The surface this binder covers on its target, a DUF374 domain-containing protein from Alphaproteobacteria, is built from helices and a neighbouring stretch of strands and loops. Aromatic rings and methionines make much of it hydrophobic, with arginines scattered among them.

Target sequence: MSIRKKIADSEAVLNWAARRIASYIRMVNRNTKWQRIGYEELDQLAEQGEPVIVVLWHQRLAQSPYFFPLDKGRICSITSSARAGSMVGRVQKLFGMDTIAMASKHKSNVAVSREVFGKIKKGVSIGIAADGPRGPERVLSTVPLVWARTSGKRIFGITYSAQYGSEAGTWDRLLMPRPWRNRGVFLCREWTETVPRKASEEQIEELRQSLEQHMNDITAEADRMVGREPWSPEA

The starting design, an 84-residue minibinder: SEAEKIIESIKNDEDLKKFEKDTEEALKKMSIDEQAGLFGLAHDMIEILIKNGYSPLDEKLGDFLFQLFVEIVKNFFKYLDDND

This is the structural model for those sequences.
Amino acid sequence: MSIRKKIADSEAVLNWAARRIASYIRMVNRNTKWQRIGYEELDQLAEQGEPVIVVLWHQRLAQSPYFFPLDKGRICSITSSARAGSMVGRVQKLFGMDTIAMASKHKSNVAVSREVFGKIKKGVSIGIAADGPRGPERVLSTVPLVWARTSGKRIFGITYSAQYGSEAGTWDRLLMPRPWRNRGVFLCREWTETVPRKASEEQIEELRQSLEQHMNDITAEADRMVGREPWSPEA
Amino acid sequence: SEAEKIIESIKNDEDLKKFEKDTEEALKKMSIDEQAGLFGLAHDMIEILIKNGYSPLDEKLGDFLFQLFVEIVKNFFKYLDDND
Repeated sequence: MSIRKKIADSEAVLNWAARRIASYIRMVNRNTKWQRIGYEELDQLAEQGEPVIVVLWHQRLAQSPYFFPLDKGRICSITSSARAGSMVGRVQKLFGMDTIAMASKHKSNVAVSREVFGKIKKGVSIGIAADGPRGPERVLSTVPLVWARTSGKRIFGITYSAQYGSEAGTWDRLLMPRPWRNRGVFLCREWTETVPRKASEEQIEELRQSLEQHMNDITAEADRMVGREPWSPEA
Repeated sequence: SEAEKIIESIKNDEDLKKFEKDTEEALKKMSIDEQAGLFGLAHDMIEILIKNGYSPLDEKLGDFLFQLFVEIVKNFFKYLDDND
């Protein structure tokens, strides 16, 4: 068996697995009674073709294909370049999202940012799990702030919660909702602080902590609405 | 049944951790094709239960299959990372 055939067999298996993960995500969405809260402004921006930066926690990836109004606008997610991140990207493409791989040994942060700004120039929003790809959990990267500073685009925090689900024993404690007879909420809230073009490193850190708290606040709020215990650093 | 005994035994954090570890060890011995196959089987069983009017009497079985699916997905992604 040739090397080309082994690679093709692996790709077929990976694509098949991606379709099953996507099917699970669709089963959850279809079989959950959802409330959709705080989307009024984001829906209008998407309809107008105005791109935004969407920030989420890695723990809440499982329903993130439904975070952005894909019937109104376009979004590009940022995924790890490792094989697991490539699988996440395969799944997201099945929902109609664009994807950009993060920096790696062969791709600089500058190259990634160029791709991001190219998408923004074309009216495509950007989505990022801001404590990924390797955590630590709930520690927000400065990356979305740098993108907001340079592009001038608004930042929206989006999360979901579901009454019934399992937290996987991974570093992010990934929430995997039960795909039957469930109740959930999608919660969207703009982070309204401004990132100055000439912000110092100290100012960026203050803004990072503000956005981090914003994301923890909306996620705890979503959890309480469905009766889940909110995350705490002592958990 | 044996399934019912397994479901009843997973009632505390220590039993769940043992289940997770045993599942991880079994999956490590499997090829990516075999892991993907088992992944698909667990998914399809859950879908069949839902389509056939899953009842409260079957809820413990549904919970078991869902937890198994969660572990398979977690270990499939770990397999991808470990063999990168």

The binder's third helix lies along target W16, R20, Y24 and M27 and reaches W180. Its fourth helix runs from the target's M176–W180 segment across to R83, A84 and M87. All structures here are computed, and every effect comes from a model's rating of the predicted interface, not from measurement. Each mutant is compared with the reference, the best design so far, which is initially the starting design.

## K74S

Binder K74, in the fourth helix, rests against target loop residues G169 and T170. What happens when it shrinks to serine?

The modelled interaction is essentially unchanged, and the reference stays. S74 hydrogen-bonds to the backbone of target G169, while binder K78 picks up contacts with both loop residues, which may make up for the missing lysine.

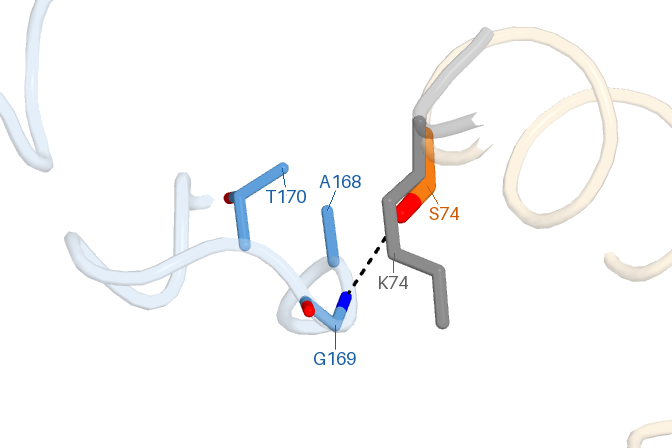
K74S beside target A168, G169 and T170, with the old side chain gray, the new one orange and target residues blue. Here and below, any dashes link polar atoms that lie close in one sampled model; the text follows the consensus of the predictions, so the two can differ.

## D63E/K74S

Binder D63 only grazes target R178 and W180. Does lengthening it matter when K74, on target G169 and T170, again becomes serine?

This mutant performs about like the reference in silico, and neither swap is kept. E63 stays marginal and S74 only skims the target loop, where binder K78 again seems to compensate.

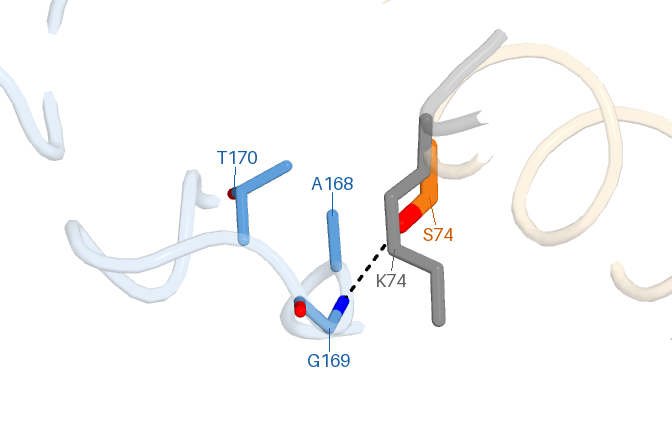
The K74S swap of this pair, with target A168, G169 and T170.

## F69M

In the fourth helix, binder F69 presses its ring against target Y24 and M176. How does a flexible methionine compare?

The modelled interaction gets far stronger, and this mutant becomes the reference. M69 keeps target Y24 but leaves M176. The third helix's contacts shift too: binder D33, A36 and F39 gain target V13, A17 and Y24 respectively, although F39 and H43 give up others. A slimmer hydrophobic side chain probably lets the two helices settle more comfortably on the target.

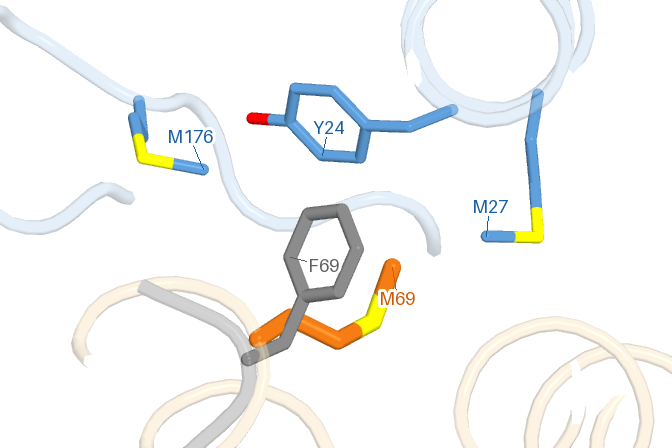
F69M among target Y24, M27 and M176.

## F66D

Binder F66 touches target Y24, G165, S166 and the whole run from M176 to W180. Can aspartate do that job?

The mutant is expected to be a weaker binder, so F66 stays. D66 reaches only target R178 and P179. Even with an arginine nearby, a small charged group is probably poor compensation for a broad nonpolar ring.

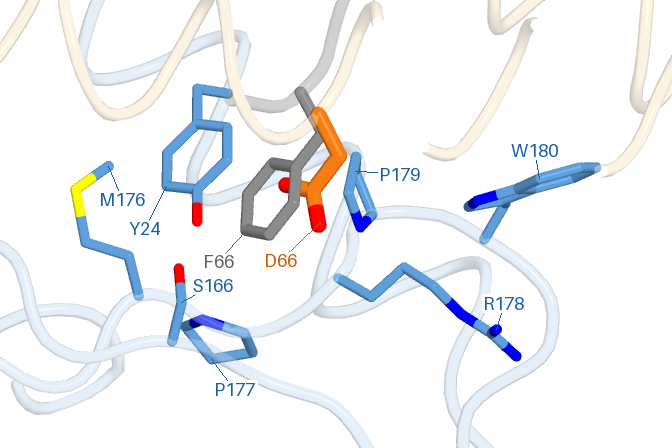
F66D with target Y24, S166 and M176 through W180.

## D33V

Binder D33, in the third helix, lies against target V13 and W16. What does valine do here?

It outperforms the reference in silico, and D33V is carried forward with F69M. V33 only brushes those two residues, while binder Q67 and V70 gain contacts with target S166 and a few others are lost. The benefit may come from removing a charge beside a hydrophobic patch, since closer packing at this position does not explain it.

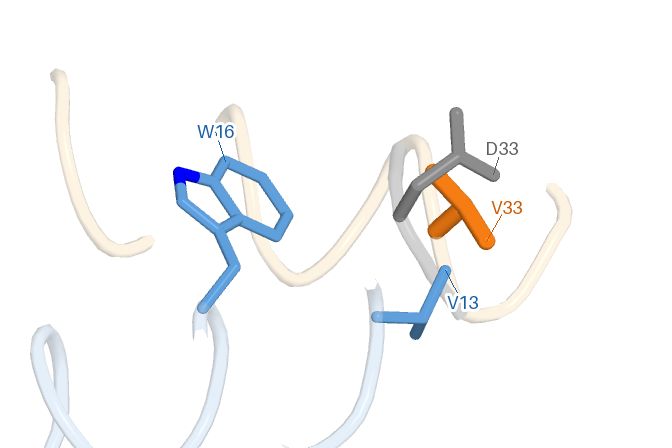
D33V next to target V13 and W16.

## I50T/G62T

Target W180 is in contact with binder I50 and just within reach of binder G62. What if both become threonine?

Predicted binding holds about level, and the pair is set aside. Both threonines touch target W180, and T50 makes a backbone hydrogen bond to target R181, but binder E59 loses its salt bridge to that arginine. Gains and losses may cancel.

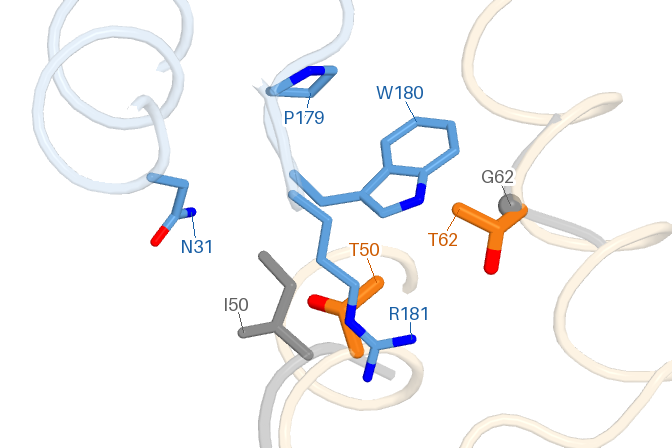
I50T/G62T with target N31, P179, W180 and R181.

## M69W

Binder M69 sits against target Y24. How does tryptophan, with its large double ring, fare in that place?

The modelled interaction gets far weaker, and methionine is retained. W69 touches target R20, I21, Y24 and M176, but binder F39 loses target Y24 and binder I46 loses target P179. The bulk probably disturbs the seating of the third helix, consistent with methionine also doing better than phenylalanine. One residue can touch more of the target while the interface as a whole suffers.

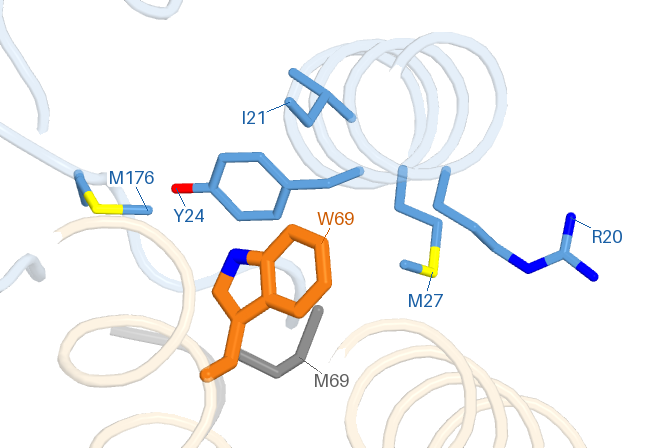
M69W among target R20, I21, Y24, M27 and M176.

## E47K/D63Y

Binder E47 leans on target M27 and forms a salt bridge with R30, while binder D63 lies at the fringe of target W180. What follows from swapping these acids for lysine and tyrosine?

The pair underperforms in silico and is dropped. K47 has no salt bridge and scarcely meets target M27, and Y63 remains peripheral. A positive charge facing target R30 is a plausible cause, though the two swaps are not separated.

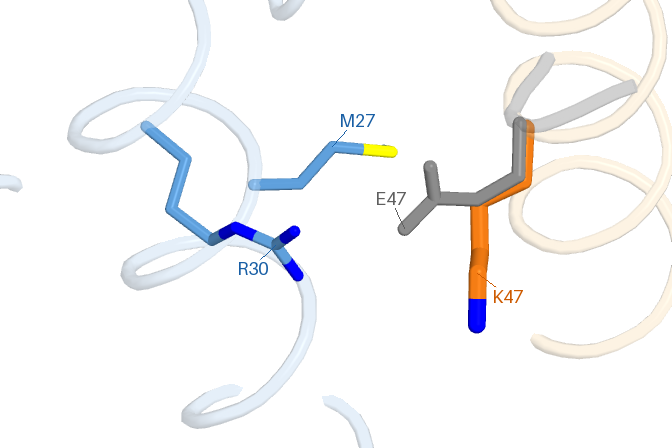
E47K beside target M27 and R30.

## M69R/Y79R

Binder M69 contacts target Y24, and binder Y79 lightly brushes target R83. Suppose both become arginine: what then?

A far weaker binder is expected, and the reference stands. R69 still meets target Y24, R79 only grazes target R4, and binder F76 loses target I21. Burying a charge in the hydrophobic surroundings of position 69 is probably costly, but Y79R may share the blame.

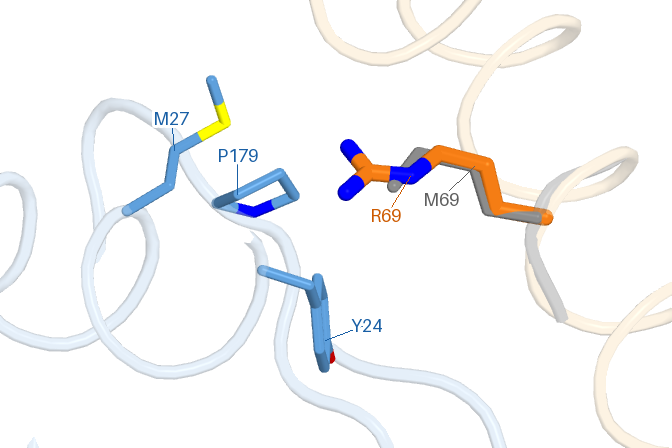
M69R with target Y24, M27 and P179.

## D84G

The binder's C-terminal D84 touches target A82 and R83 and hydrogen-bonds to the backbone of the latter. Does removing its side chain make a difference?

Hardly any appears in the modelled interaction, and D84 stays. G84 keeps only a faint contact with target R83. A chain end is often mobile and exposed to water, so its contacts may be worth little.

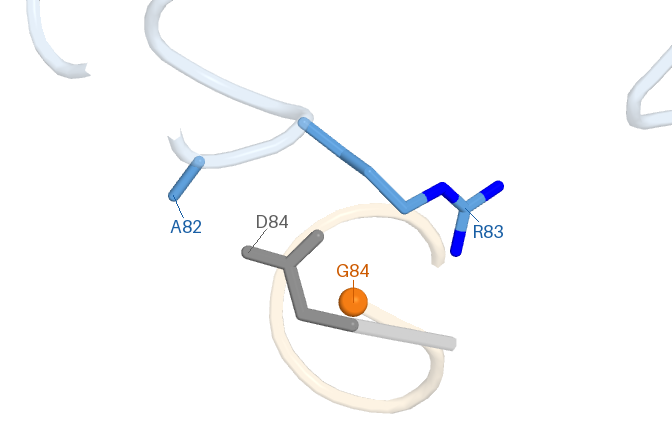
D84G near target A82 and R83.

## H43N

In the third helix, binder H43 lies on target S23 and M27 and hydrogen-bonds to the S23 backbone. Can asparagine, another polar side chain, stand in?

The modelled interaction gets weaker, so histidine remains. N43 still hydrogen-bonds to target S23 and touches Y24 and M27, so the contacts offer no clear explanation. The histidine ring may simply fill this space better.

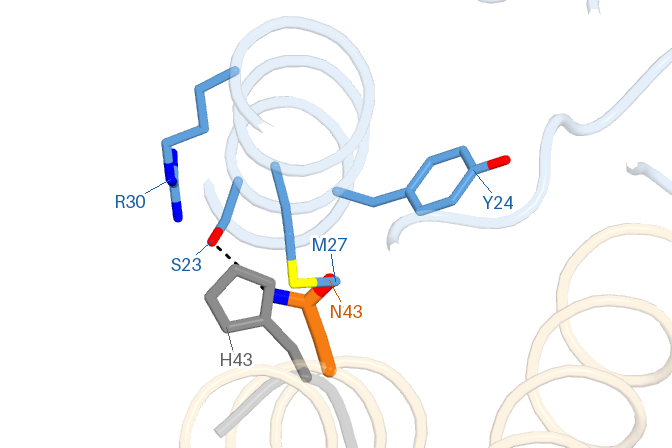
H43N with target S23, Y24, M27 and R30.

## G37S

Binder G37 makes only glancing contact with target W16. What does adding a small side chain bring?

In silico, the mutant roughly ties with the reference and is not adopted. S37 is just as loosely associated with target W16, suggesting that neither residue contributes much here.

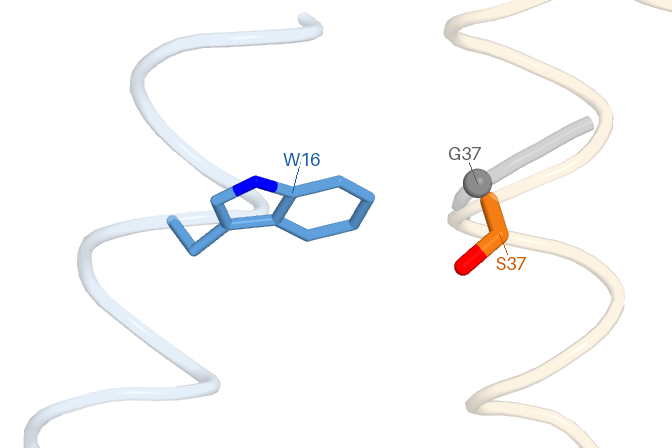
G37S beside target W16.

## V73L

Binder V73, in the fourth helix, meets target M176. What comes of leucine, one carbon larger?

Leucine underperforms valine in silico and is left behind. L73 keeps target M176 and adds I21, and binder F66 gains target Y24, so lost contacts are not the explanation. The longer side chain may crowd a space that valine already fits.

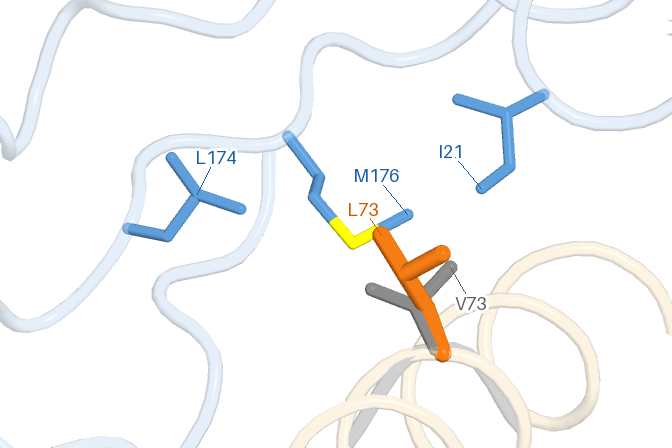
V73L among target I21, L174 and M176.

## I46Y/F66S

Binder I46 touches target M27, P179 and W180, while binder F66 spans target G165, S166 and M176 through W180. What if the first grows and the second shrinks?

Predicted binding becomes far weaker, and both swaps are discarded. Y46 loses target P179, which is the only contact S66 retains. Removing the phenylalanine probably accounts for part of the drop, as F66D suggests, but the tyrosine's share is unknown.

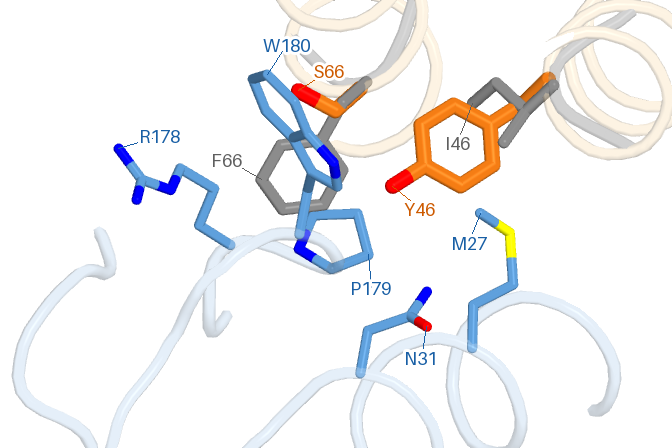
I46Y/F66S with target M27, N31, R178, P179 and W180, the old binder laid onto the new pose.

## E47N

Binder E47 pairs with target R30 and rests on M27. How does a shorter, neutral asparagine serve?

The mutant is expected to bind about as well as the reference, which keeps E47. N47 leaves target M27 and trades the salt bridge for a hydrogen bond to R30. Taken with E47K/D63Y, this suggests that the arginine accepts a neutral polar partner more readily than a positive one.

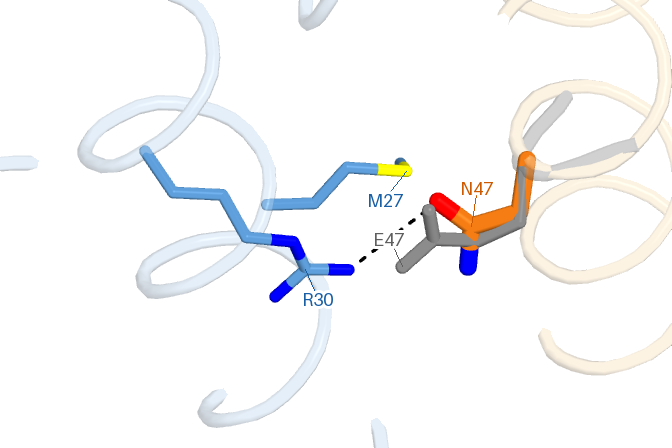
E47N next to target M27 and R30.

## I46L

Binder I46 nestles among target M27, P179 and W180. Does moving the branch point of its side chain matter?

The modelled interaction barely moves, and isoleucine stays. L46 holds target M27 and W180 but not P179, and binder H43 loses its hydrogen bond to target S23. A hydrophobic side chain of the same size seems sufficient.

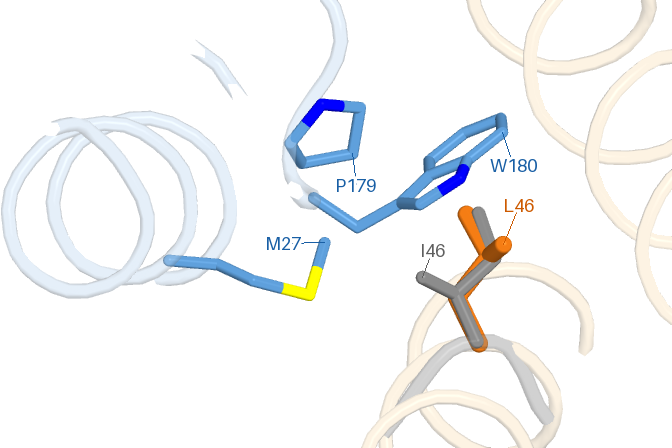
I46L with target M27, P179 and W180.

## F66D/L80D

Toward opposite ends of the fourth helix, binder F66 covers the target patch around M176 to W180, and binder L80 contacts target R83, A84 and M87. What do aspartates at both sites do?

The mutant underperforms by a wide margin in silico and is rejected. The model cannot place it reliably on the target, so no new contacts can be described. F66D alone costs less, albeit in an earlier reference, which suggests that charging a second hydrophobic contact compounds the damage.

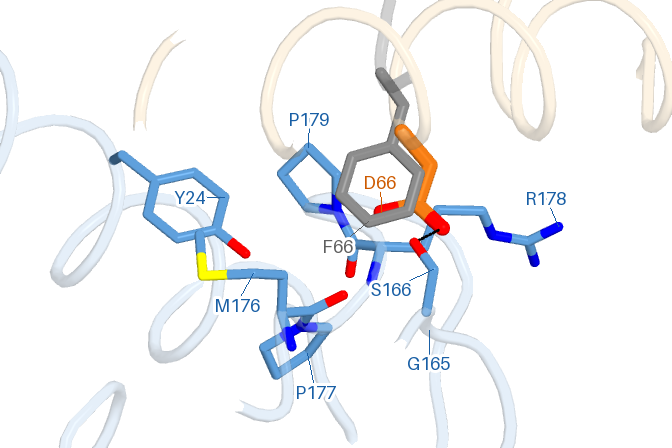
The F66D swap of this pair, with target Y24, G165, S166 and M176 through P179.

## A36I/Y54M

Binder A36, in the third helix, touches target W16, and binder loop residue Y54 lies against target W180 and R181. How do isoleucine and methionine fare in their places?

This mutant is expected to be a stronger binder and becomes the reference. I36 reaches target A17 as well as W16, while M54 keeps only W180. Binder D63 also settles against target W180, and binder F66 against target Y24. Fuller hydrophobic coverage by I36 may help, but neither swap is tested alone.

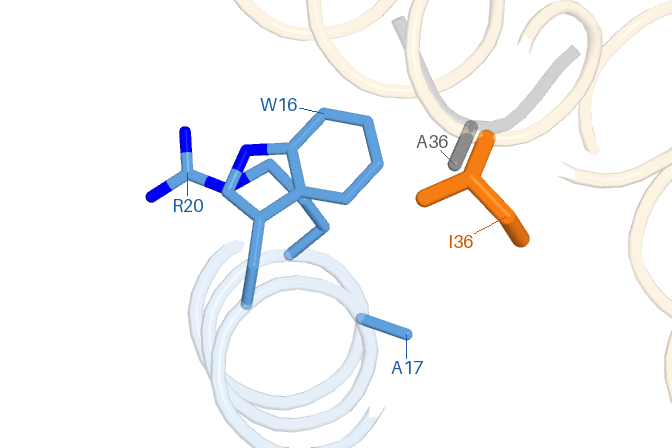
A36I beside target W16, A17 and R20.

## The best design and what the target wants

The best design overall is D33V/A36I/Y54M/F69M. Its interface is confidently predicted, and it far outperforms the starting design in silico.

Final sequence: SEAEKIIESIKNDEDLKKFEKDTEEALKKMSIVEQIGLFGLAHDMIEILIKNGMSPLDEKLGDFLFQLMVEIVKNFFKYLDDND

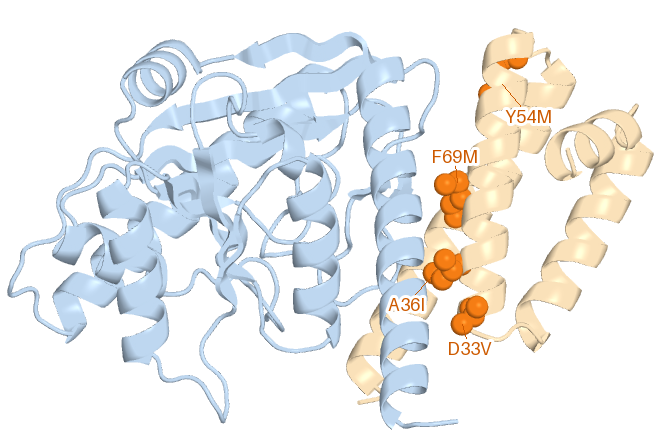
The whole final complex, with the target pale blue, the binder pale orange and the side chains of D33V/A36I/Y54M/F69M as orange spheres.

The predictions favor a hydrophobic face whose side chains are closely matched in size to the target. On the binder's fourth helix, that means phenylalanine at 66 over the target's M176–W180 segment, a slim, uncharged methionine at 69 against target Y24, and a compact valine at 73. Binder F76, F77 and L80 extend this face to target M87, though none is tested alone.

On the third helix, the predictions favor valine over aspartate at 33, histidine at 43, isoleucine or leucine at 46, and an acidic or neutral polar partner for target R30 at 47. Isoleucine at 36 is favored together with methionine at loop position 54. Binder positions 37, 74 and 84 tolerate the small residues tried there.

The changes to avoid, as modelled, are large rings at 69, extra length at 73, small polar residues at 66 and, on the evidence of paired swaps, probably a charge at 69 or 80 or a positive side chain facing target R30.